The target is a YqcC family protein from the Alteromonas/Salinimonas group.

Target sequence: MIDASTLADQLDAIERYLKTHQLWSTDTPEPAALASTKPFAVDTLTFEQWLQFLFLPKARQYALQHGCLPPGMSIAPMAKEVYQHQHSELIHKLLVLDHYSAREVTDD

Starting Fv, numbered sequentially along each chain: VH: EVQLQQSGGELAKPGASVKMSCKSSGYTFTKRNMHWAKQAAGAGLEWIGYIDPEIDYTAYNAAFKGKATLAADKSSSTAYMAAAALTSEDSAVYYCARLRRHALDYWGQGTTLTVSS VL: DVLMTQAPLTLPVSLGDQASISCRSSQAVEFQGWMSLLEWYLQKPGQSPALLIYKASDRASGVPDRFSGSGSGTDFTLKISRVEAEDLGVYYCFQNLELPPTFGGGTKLEIK

Here is the predicted structure of the unmutated complex.
Amino acid sequence: MIDASTLADQLDAIERYLKTHQLWSTDTPEPAALASTKPFAVDTLTFEQWLQFLFLPKARQYALQHGCLPPGMSIAPMAKEVYQHQHSELIHKLLVLDHYSAREVTDD
Amino acid sequence: EVQLQQSGGELAKPGASVKMSCKSSGYTFTKRNMHWAKQAAGAGLEWIGYIDPEIDYTAYNAAFKGKATLAADKSSSTAYMAAAALTSEDSAVYYCARLRRHALDYWGQGTTLTVSS
Amino acid sequence: DVLMTQAPLTLPVSLGDQASISCRSSQAVEFQGWMSLLEWYLQKPGQSPALLIYKASDRASGVPDRFSGSGSGTDFTLKISRVEAEDLGVYYCFQNLELPPTFGGGTKLEIK
């Protein structure tokens, strides 16, 4: 059902949302911040920095490489914690990704 | 039933090129990436690269850039690996394997390449 | 490249023994602590590799439950609760999260 081109479109939509709602940074974080081992790099990055610099690049690479999202993703709960009642469209897009991640890639 | 049928063994001279095939059946060829791996005699497995046959996108292990070329023919559901400028270090069994569900779930039987002097 | 180190290189056993094979990666093979993308393959003598375990602990279809995978981050283990003759061969761990995907060096399970 879901394929790499469909996943790329959804990741592009998230990127567009970040850029059009002032959540996209022009400054790249220090390498040490990007090397965080904490969930969502919560010790070194804002949530939107994590989306921009860690999640989106890795998800794109993975989707190209595997034709699916990394298994066991759980991003929407953190987004709800961070944004509460703001950015509901972004939270919904992340929930859709979590849903696709929870579904095993089905047969052809 | 999913099958990956690889072409027969090859004997080649140093400096030559070879092209081996991996014919798939039992699934939609273009929906899954095809990976290739090398196993020299008495050695472990080494990842070569993959091809997305839908869009002809390839990615290679740096150790095999310039050595291996991956291709796909949608009409015959066949993936190909060519190897150029052969040396004795290229003598190995070469496998194709389908990526599905985060794993290489089906492997071909292997193609043995022997590079002589 | 992510280096995958297996131990032991050769594991002699008697039939019915428990066997334990280690795989260590030079960096975590998981994103954000989500499921580890670590696979185990068995290559029986004269055969192609075959998938045993994916996502560190999930058994592939048809794989007996005497095989179990565990671990996370950088340290992974494959256990065989009671070795049978059909289990002999070379076991490889594999990561396909970071490019290039990489195999471990292999562990040969053989009869004493």

All structures and binding effects here are computed predictions, not measurements.

After VH R100→N, the binder is predicted to lose affinity relative to the starting design, our first incumbent. In CDR-H3, the arginine forms a salt bridge with target D107, while the shorter, neutral asparagine finds no steady partner. Nearby VH H102 also lets go of target Y62 and P71, so the cost in this loop may extend beyond the ion pair.

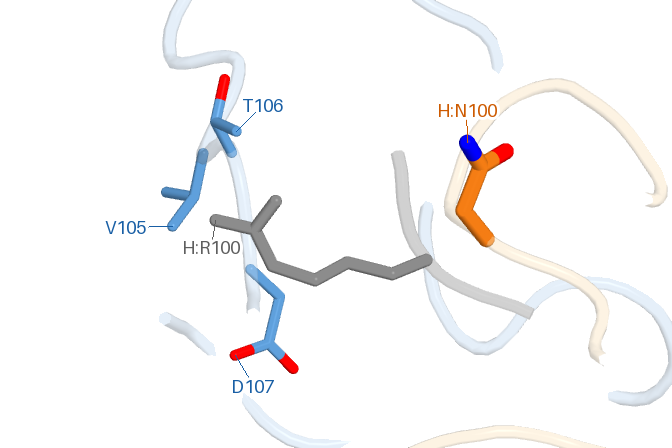
VH R100→N near target V105, T106 and D107, with the old side chain gray, the new one orange and target residues blue. Here and below, any dashes link polar atoms that lie close in one sampled model; only those that persist from model to model count as bonds in the text.

The predicted effect of VH L99→D with VL E98→R is a large reduction in binding against the incumbent. The leucine rests on target H66 and the glutamate pairs with target K58, but the mutant cannot be placed reliably. Charging a packing residue and facing a lysine with arginine are both plausible culprits.

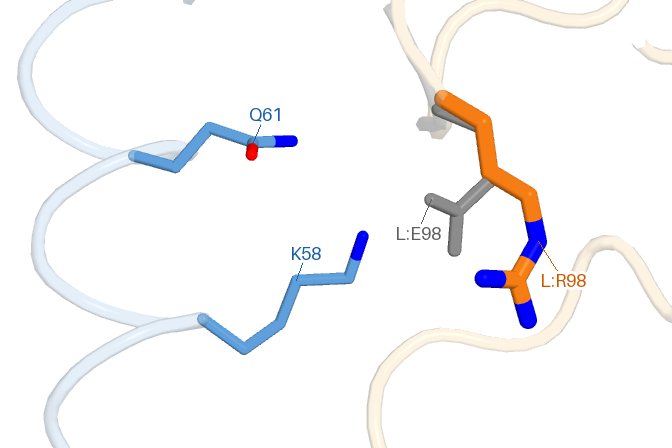
VL E98→R laid onto the earlier design's pose, beside target K58 and Q61.

The modeled complex suggests that VH H102→S greatly loosens binding versus the incumbent. The histidine hydrogen-bonds to target Y62 and lies against both Y62 and P71. Serine is probably too small to replace that support in this version of CDR-H3, and no dependable pose emerges.

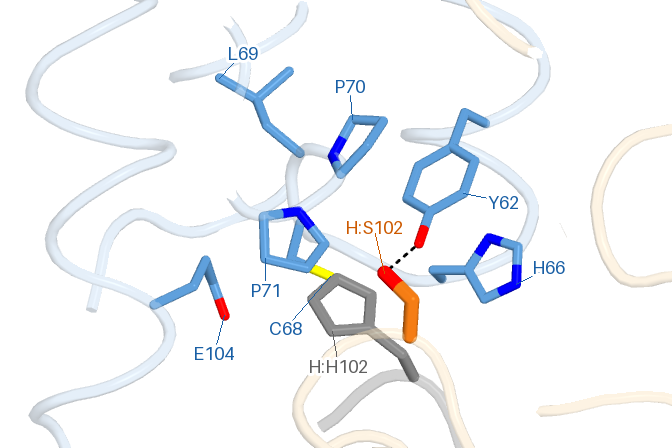
VH H102→S with target Y62, H66, P71 and neighboring residues.

Upon VH R100→Y with VL M35→L, the complex is expected to form less readily than the incumbent's. Tyrosine cannot keep the salt bridge to target D107, and leucine changes the shape presented to target P71. The mutant's placement is uncertain, and neither substitution can be singled out.

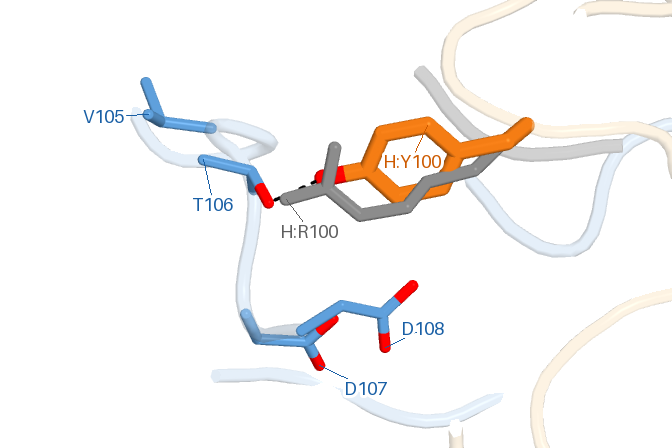
VH R100→Y beside target V105 through D108.

After VH Y50→W, the model shows a steep loss in affinity relative to the incumbent. This CDR-H2 tyrosine lies against target Q65. Tryptophan is bulkier and lacks the hydroxyl, and either could matter, but there is no trustworthy pose to check.

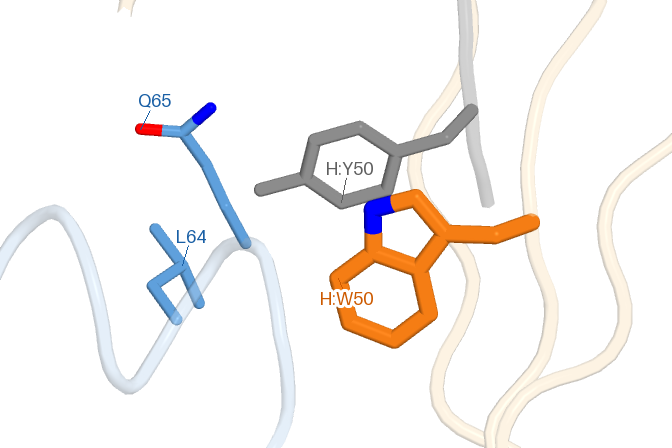
VH Y50→W next to target L64 and Q65.

The computed effect of VL M35→V on binding is an improvement, making this mutant the incumbent. Both CDR-L1 side chains touch target P71, though compact, branched valine may sit more neatly against the ring. Elsewhere, VH Y50 gains contact with target L64 and a hydrogen bond to the Q65 backbone, while VL W34 leaves target W50.

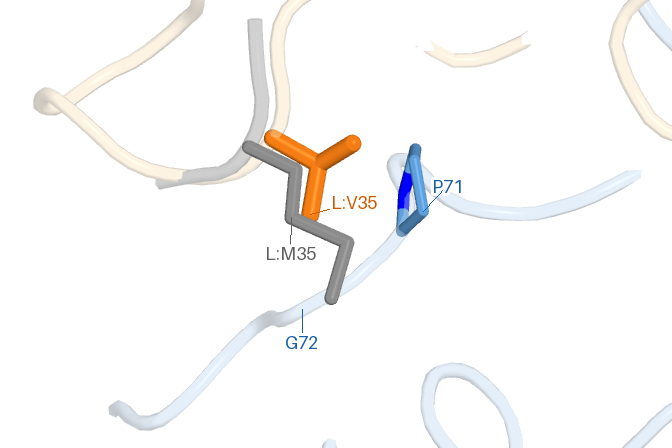
VL M35→V beside target P71 and G72.

Modeling suggests that VH T28→H with VL Q32→S, W34→T and L97→Q loosens binding drastically versus the incumbent. VH T28 makes a backbone hydrogen bond to target D108. On the light chain, Q32 meets target P39, F40 and W50, W34 covers target F40 and G72 through I75, and L97 leans on target K58 and Y62. Giving up so much packing surface probably hurts, although the mutant has no clear pose and blame cannot be divided.

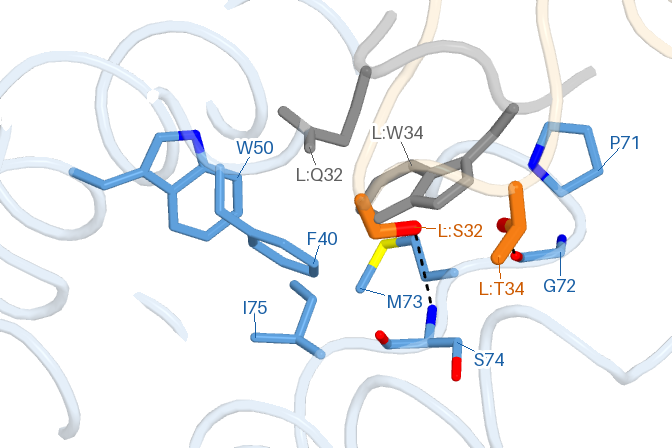
VL W34→T and Q32→S with target F40, W50 and P71 through I75.

Upon VH Y57→Q with VL Q32→L, the complex is predicted to form more readily, and both are carried forward. VH position 57 touches target L64 either way. VL position 32 trades target P39, F40 and a hydrogen bond to W50 for packing on W50, F55 and K58, an aromatic patch that should suit leucine. VH K31 and R98 gain salt bridges to target D108 and D107 respectively, while VL E98 loses its bridge to target K58. The credit stays with the pair.

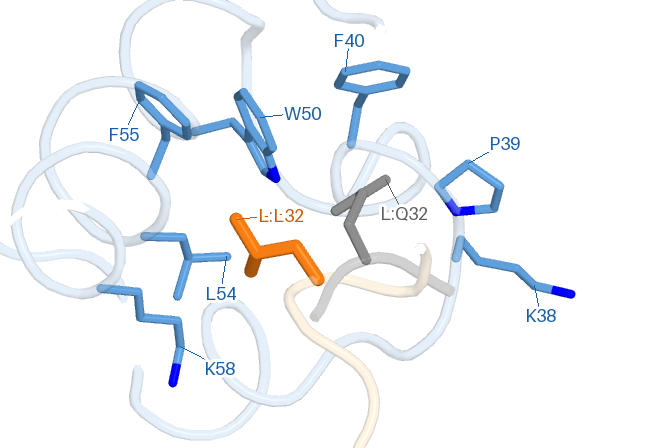
VL Q32→L with target F40, W50, F55, K58 and neighboring residues.

After VH R100→N with VH R101→G, the binder shows a predicted gain in affinity and becomes the incumbent. The arginines' salt bridges to target D107 and E104 disappear, as do their hydrogen bonds to the V105 backbone. The replacements only graze the target, and VH H102 shifts from target Y62 to V105.

The contacts don't explain the gain. Since VH R100→N alone fared worse earlier, glycine may let the loop rearrange, or the intervening substitutions may have changed what it needs.

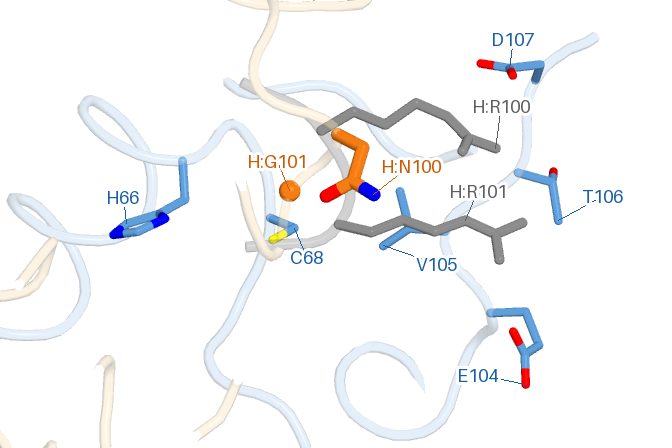
VH R101→G and R100→N with target H66, C68 and E104 through D107.

Judged against the incumbent, the modeled effect of VH N33→F and H102→S with VL W34→F and S36→D is an improvement, so all four are kept. VH F33 replaces hydrogen bonds to the backbone of target L64 and Q65 with packing along L64 through G67. VL F34 keeps target W50, M73 and I75 and adds F40 and S74. VH S102 only brushes target Y62 and H66, and VL position 36 has no steady partner before or after.

The broader aromatic packing is a likely contributor, though nothing is isolated. VH H102→S, so costly earlier, may be tolerable because the histidine has already left target Y62.

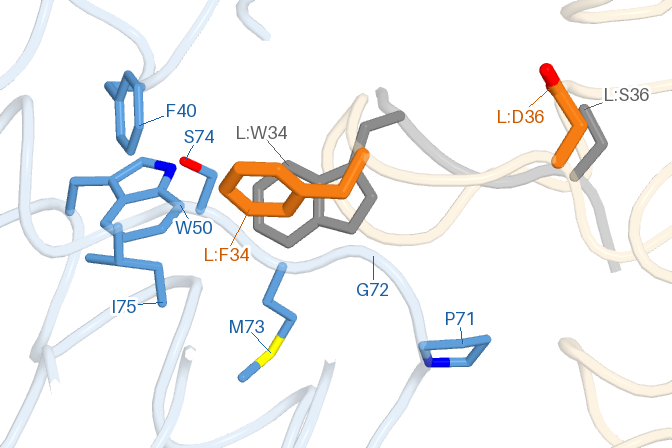
VL W34→F and S36→D with target F40, W50 and P71 through I75.

The model suggests that VH T28→H with VL F31→D severely loosens binding versus the incumbent. VL F31 nestles among target F55, K58, A59, Y62, P70 and M73, a mostly nonpolar site ill suited to a carboxylate. That is the obvious suspect, but the mutant docks unreliably, and VH T28→H, at a backbone contact with target D108, is never tested alone.

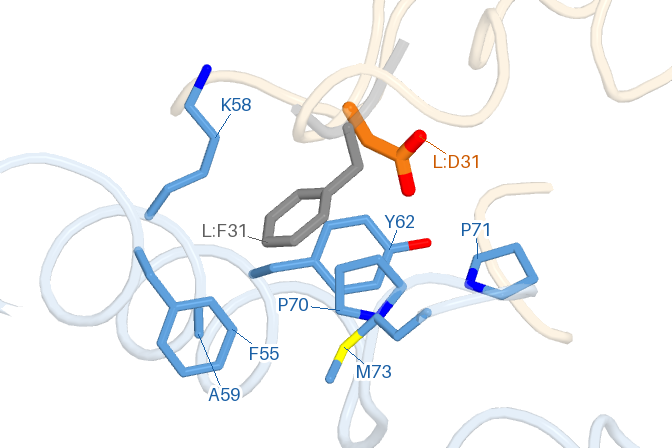
VL F31→D among target F55, K58, A59, Y62, P70, P71 and M73.

Upon VH E54→A with VL P101→N, the complex is expected to form about as readily, and the incumbent stays. VH position 54 has no steady contact in either form, and VL P101 gives up only a glancing touch on target Q65. VL N96 loses its hydrogen bonds to Q65 and VH Y27 picks up target D107, with no evident net effect.

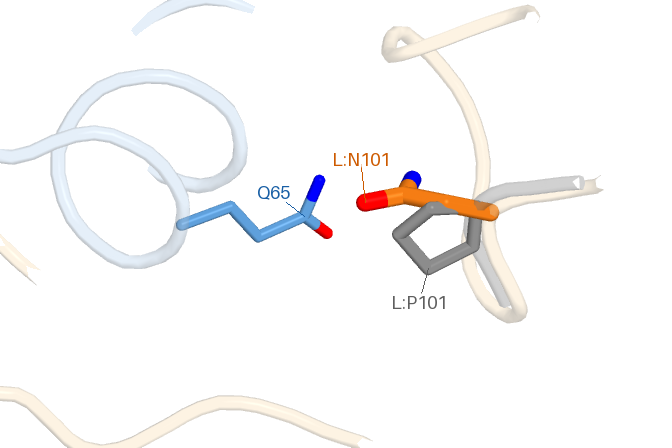
VL P101→N near target Q65.

After VL A60→Y, the binder shows rough parity with the incumbent in predicted affinity, and the substitution is dropped. Neither side chain at this CDR-L2 position engages the target. A new salt bridge from VL K55 to target E104 accompanies loss of the VH T28 hydrogen bond to target D108.

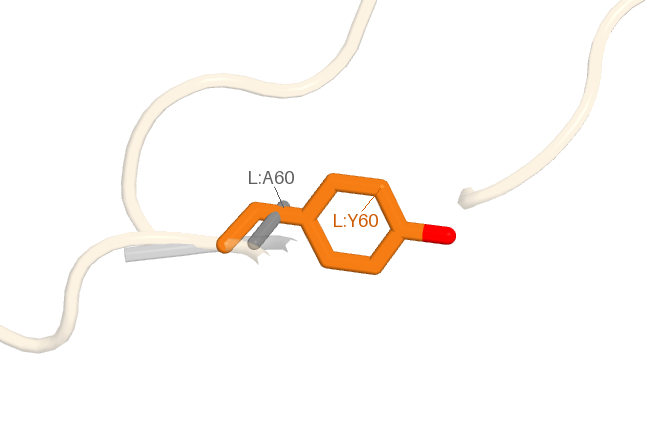
VL A60→Y, with no target residue close enough to draw.

The computed effect of VH E54→A with VL S57→T on binding is about neutral, leaving the incumbent in place. Neither position holds the target before or after, which probably explains it. VH Y27 gains target D107 while VH T28 releases D108.

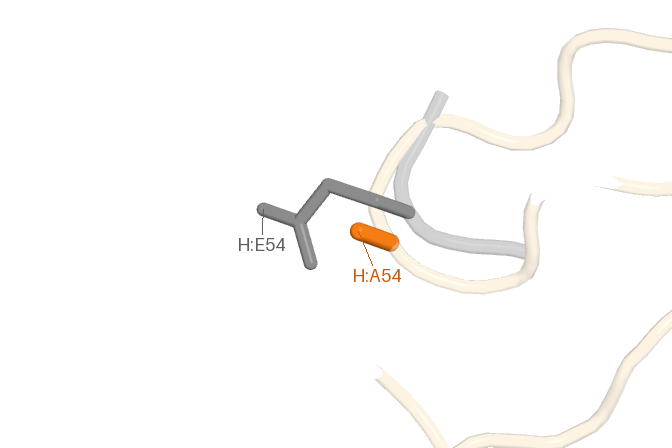
VH E54→A, with no target residue near enough to show.

The modeled complex suggests that VL F31→W with VL V35→F loosens binding versus the incumbent. Tryptophan reaches the same target residues as phenylalanine did, and VL F35 spreads from target P71 onto P70 and G72. However, VL F34 loses target M73 and S74, and VL L37 loses P71. The larger rings may be crowding out their neighbors.

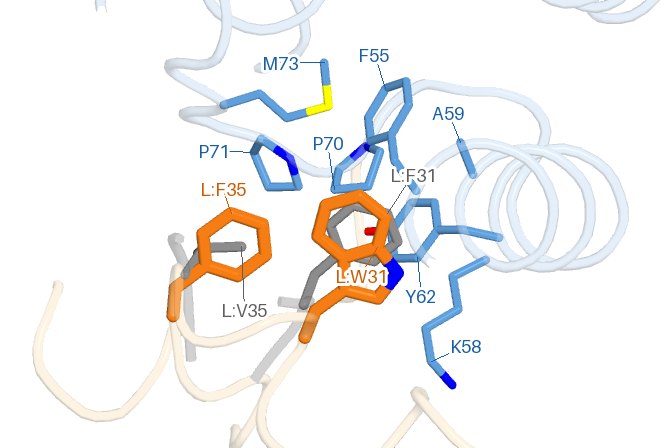
VL F31→W and V35→F with target F55, K58, A59, Y62, P70, P71 and M73.

Upon VH A103→Y, the complex is predicted to form about as readily, so the incumbent is retained. Although it sits in CDR-H3, the tyrosine finds no steady target contact, just like the alanine. Again VH Y27 gains target D107 as VH T28 loses D108.

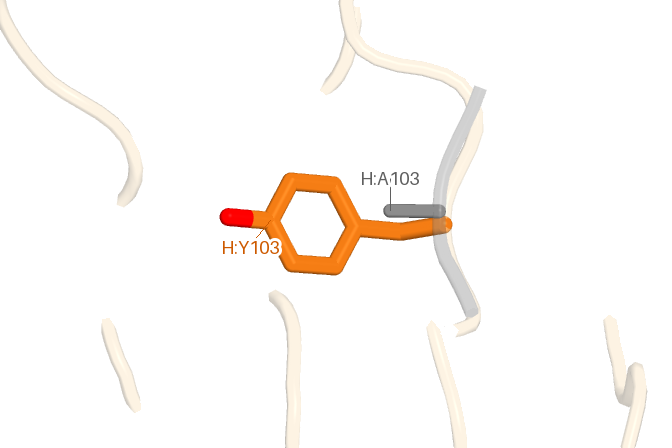
VH A103→Y, with no target residue within drawing range.

After VH F33→S and R98→S with VL L32→W and L37→M, the binder is expected to suffer a large loss in affinity relative to the incumbent. VH R98 has no steady contact, but VH F33 covers target L64 through G67, VL L32 fits against target W50, L54, F55 and K58, and VL L37 meets target Y62 and P71. Removing one ring and wedging in another could both hurt, though without a credible pose that remains a guess.

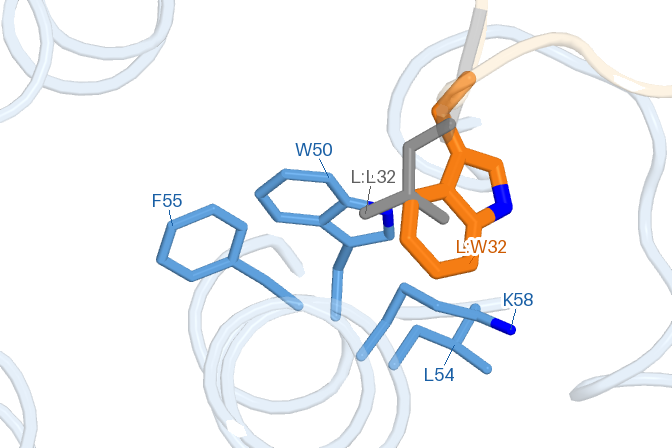
VL L32→W beside target W50, L54, F55 and K58.

The best design overall carries VH N33→F, Y57→Q, R100→N, R101→G and H102→S, plus VL Q32→L, W34→F, M35→V and S36→D. It is predicted to bind far better than the start, with a confidently modeled interface.

Final sequence: VH: EVQLQQSGGELAKPGASVKMSCKSSGYTFTKRFMHWAKQAAGAGLEWIGYIDPEIDQTAYNAAFKGKATLAADKSSSTAYMAAAALTSEDSAVYYCARLNGSALDYWGQGTTLTVSS VL: DVLMTQAPLTLPVSLGDQASISCRSSQAVEFLGFVDLLEWYLQKPGQSPALLIYKASDRASGVPDRFSGSGSGTDFTLKISRVEAEDLGVYYCFQNLELPPTFGGGTKLEIK

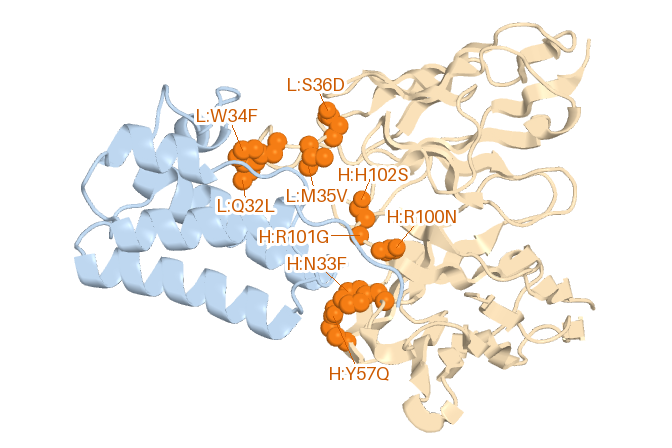
The whole final complex, with the target pale blue, the binder pale orange and side chains that differ from the start as orange spheres.

For this target, the predictions favor well-fitted hydrophobic side chains in CDR-L1. That means phenylalanine at VL 31 among target F55, Y62 and M73, leucine at VL 32 on target W50 and L54, and phenylalanine at VL 34 against target F40 and M73 through I75. Valine at VL 35 and leucine at VL 37 cover target P71.

Around target Q65 and H66, they favor packing from VH F33, Y50 and L99, with hydrogen bonds from VL N96. VH T28 and R32 hold the target's acidic end at D108. CDR-H3 can do without its salt bridges and take small residues at VH 100 through 102, but only in the combinations seen here.

The predictions argue against tryptophan at VH 50 and, from combined substitutions only, against charging or stripping the hydrophobic contacts or overfilling CDR-L1. Substitutions away from the contact surface offer little predicted gain on their own.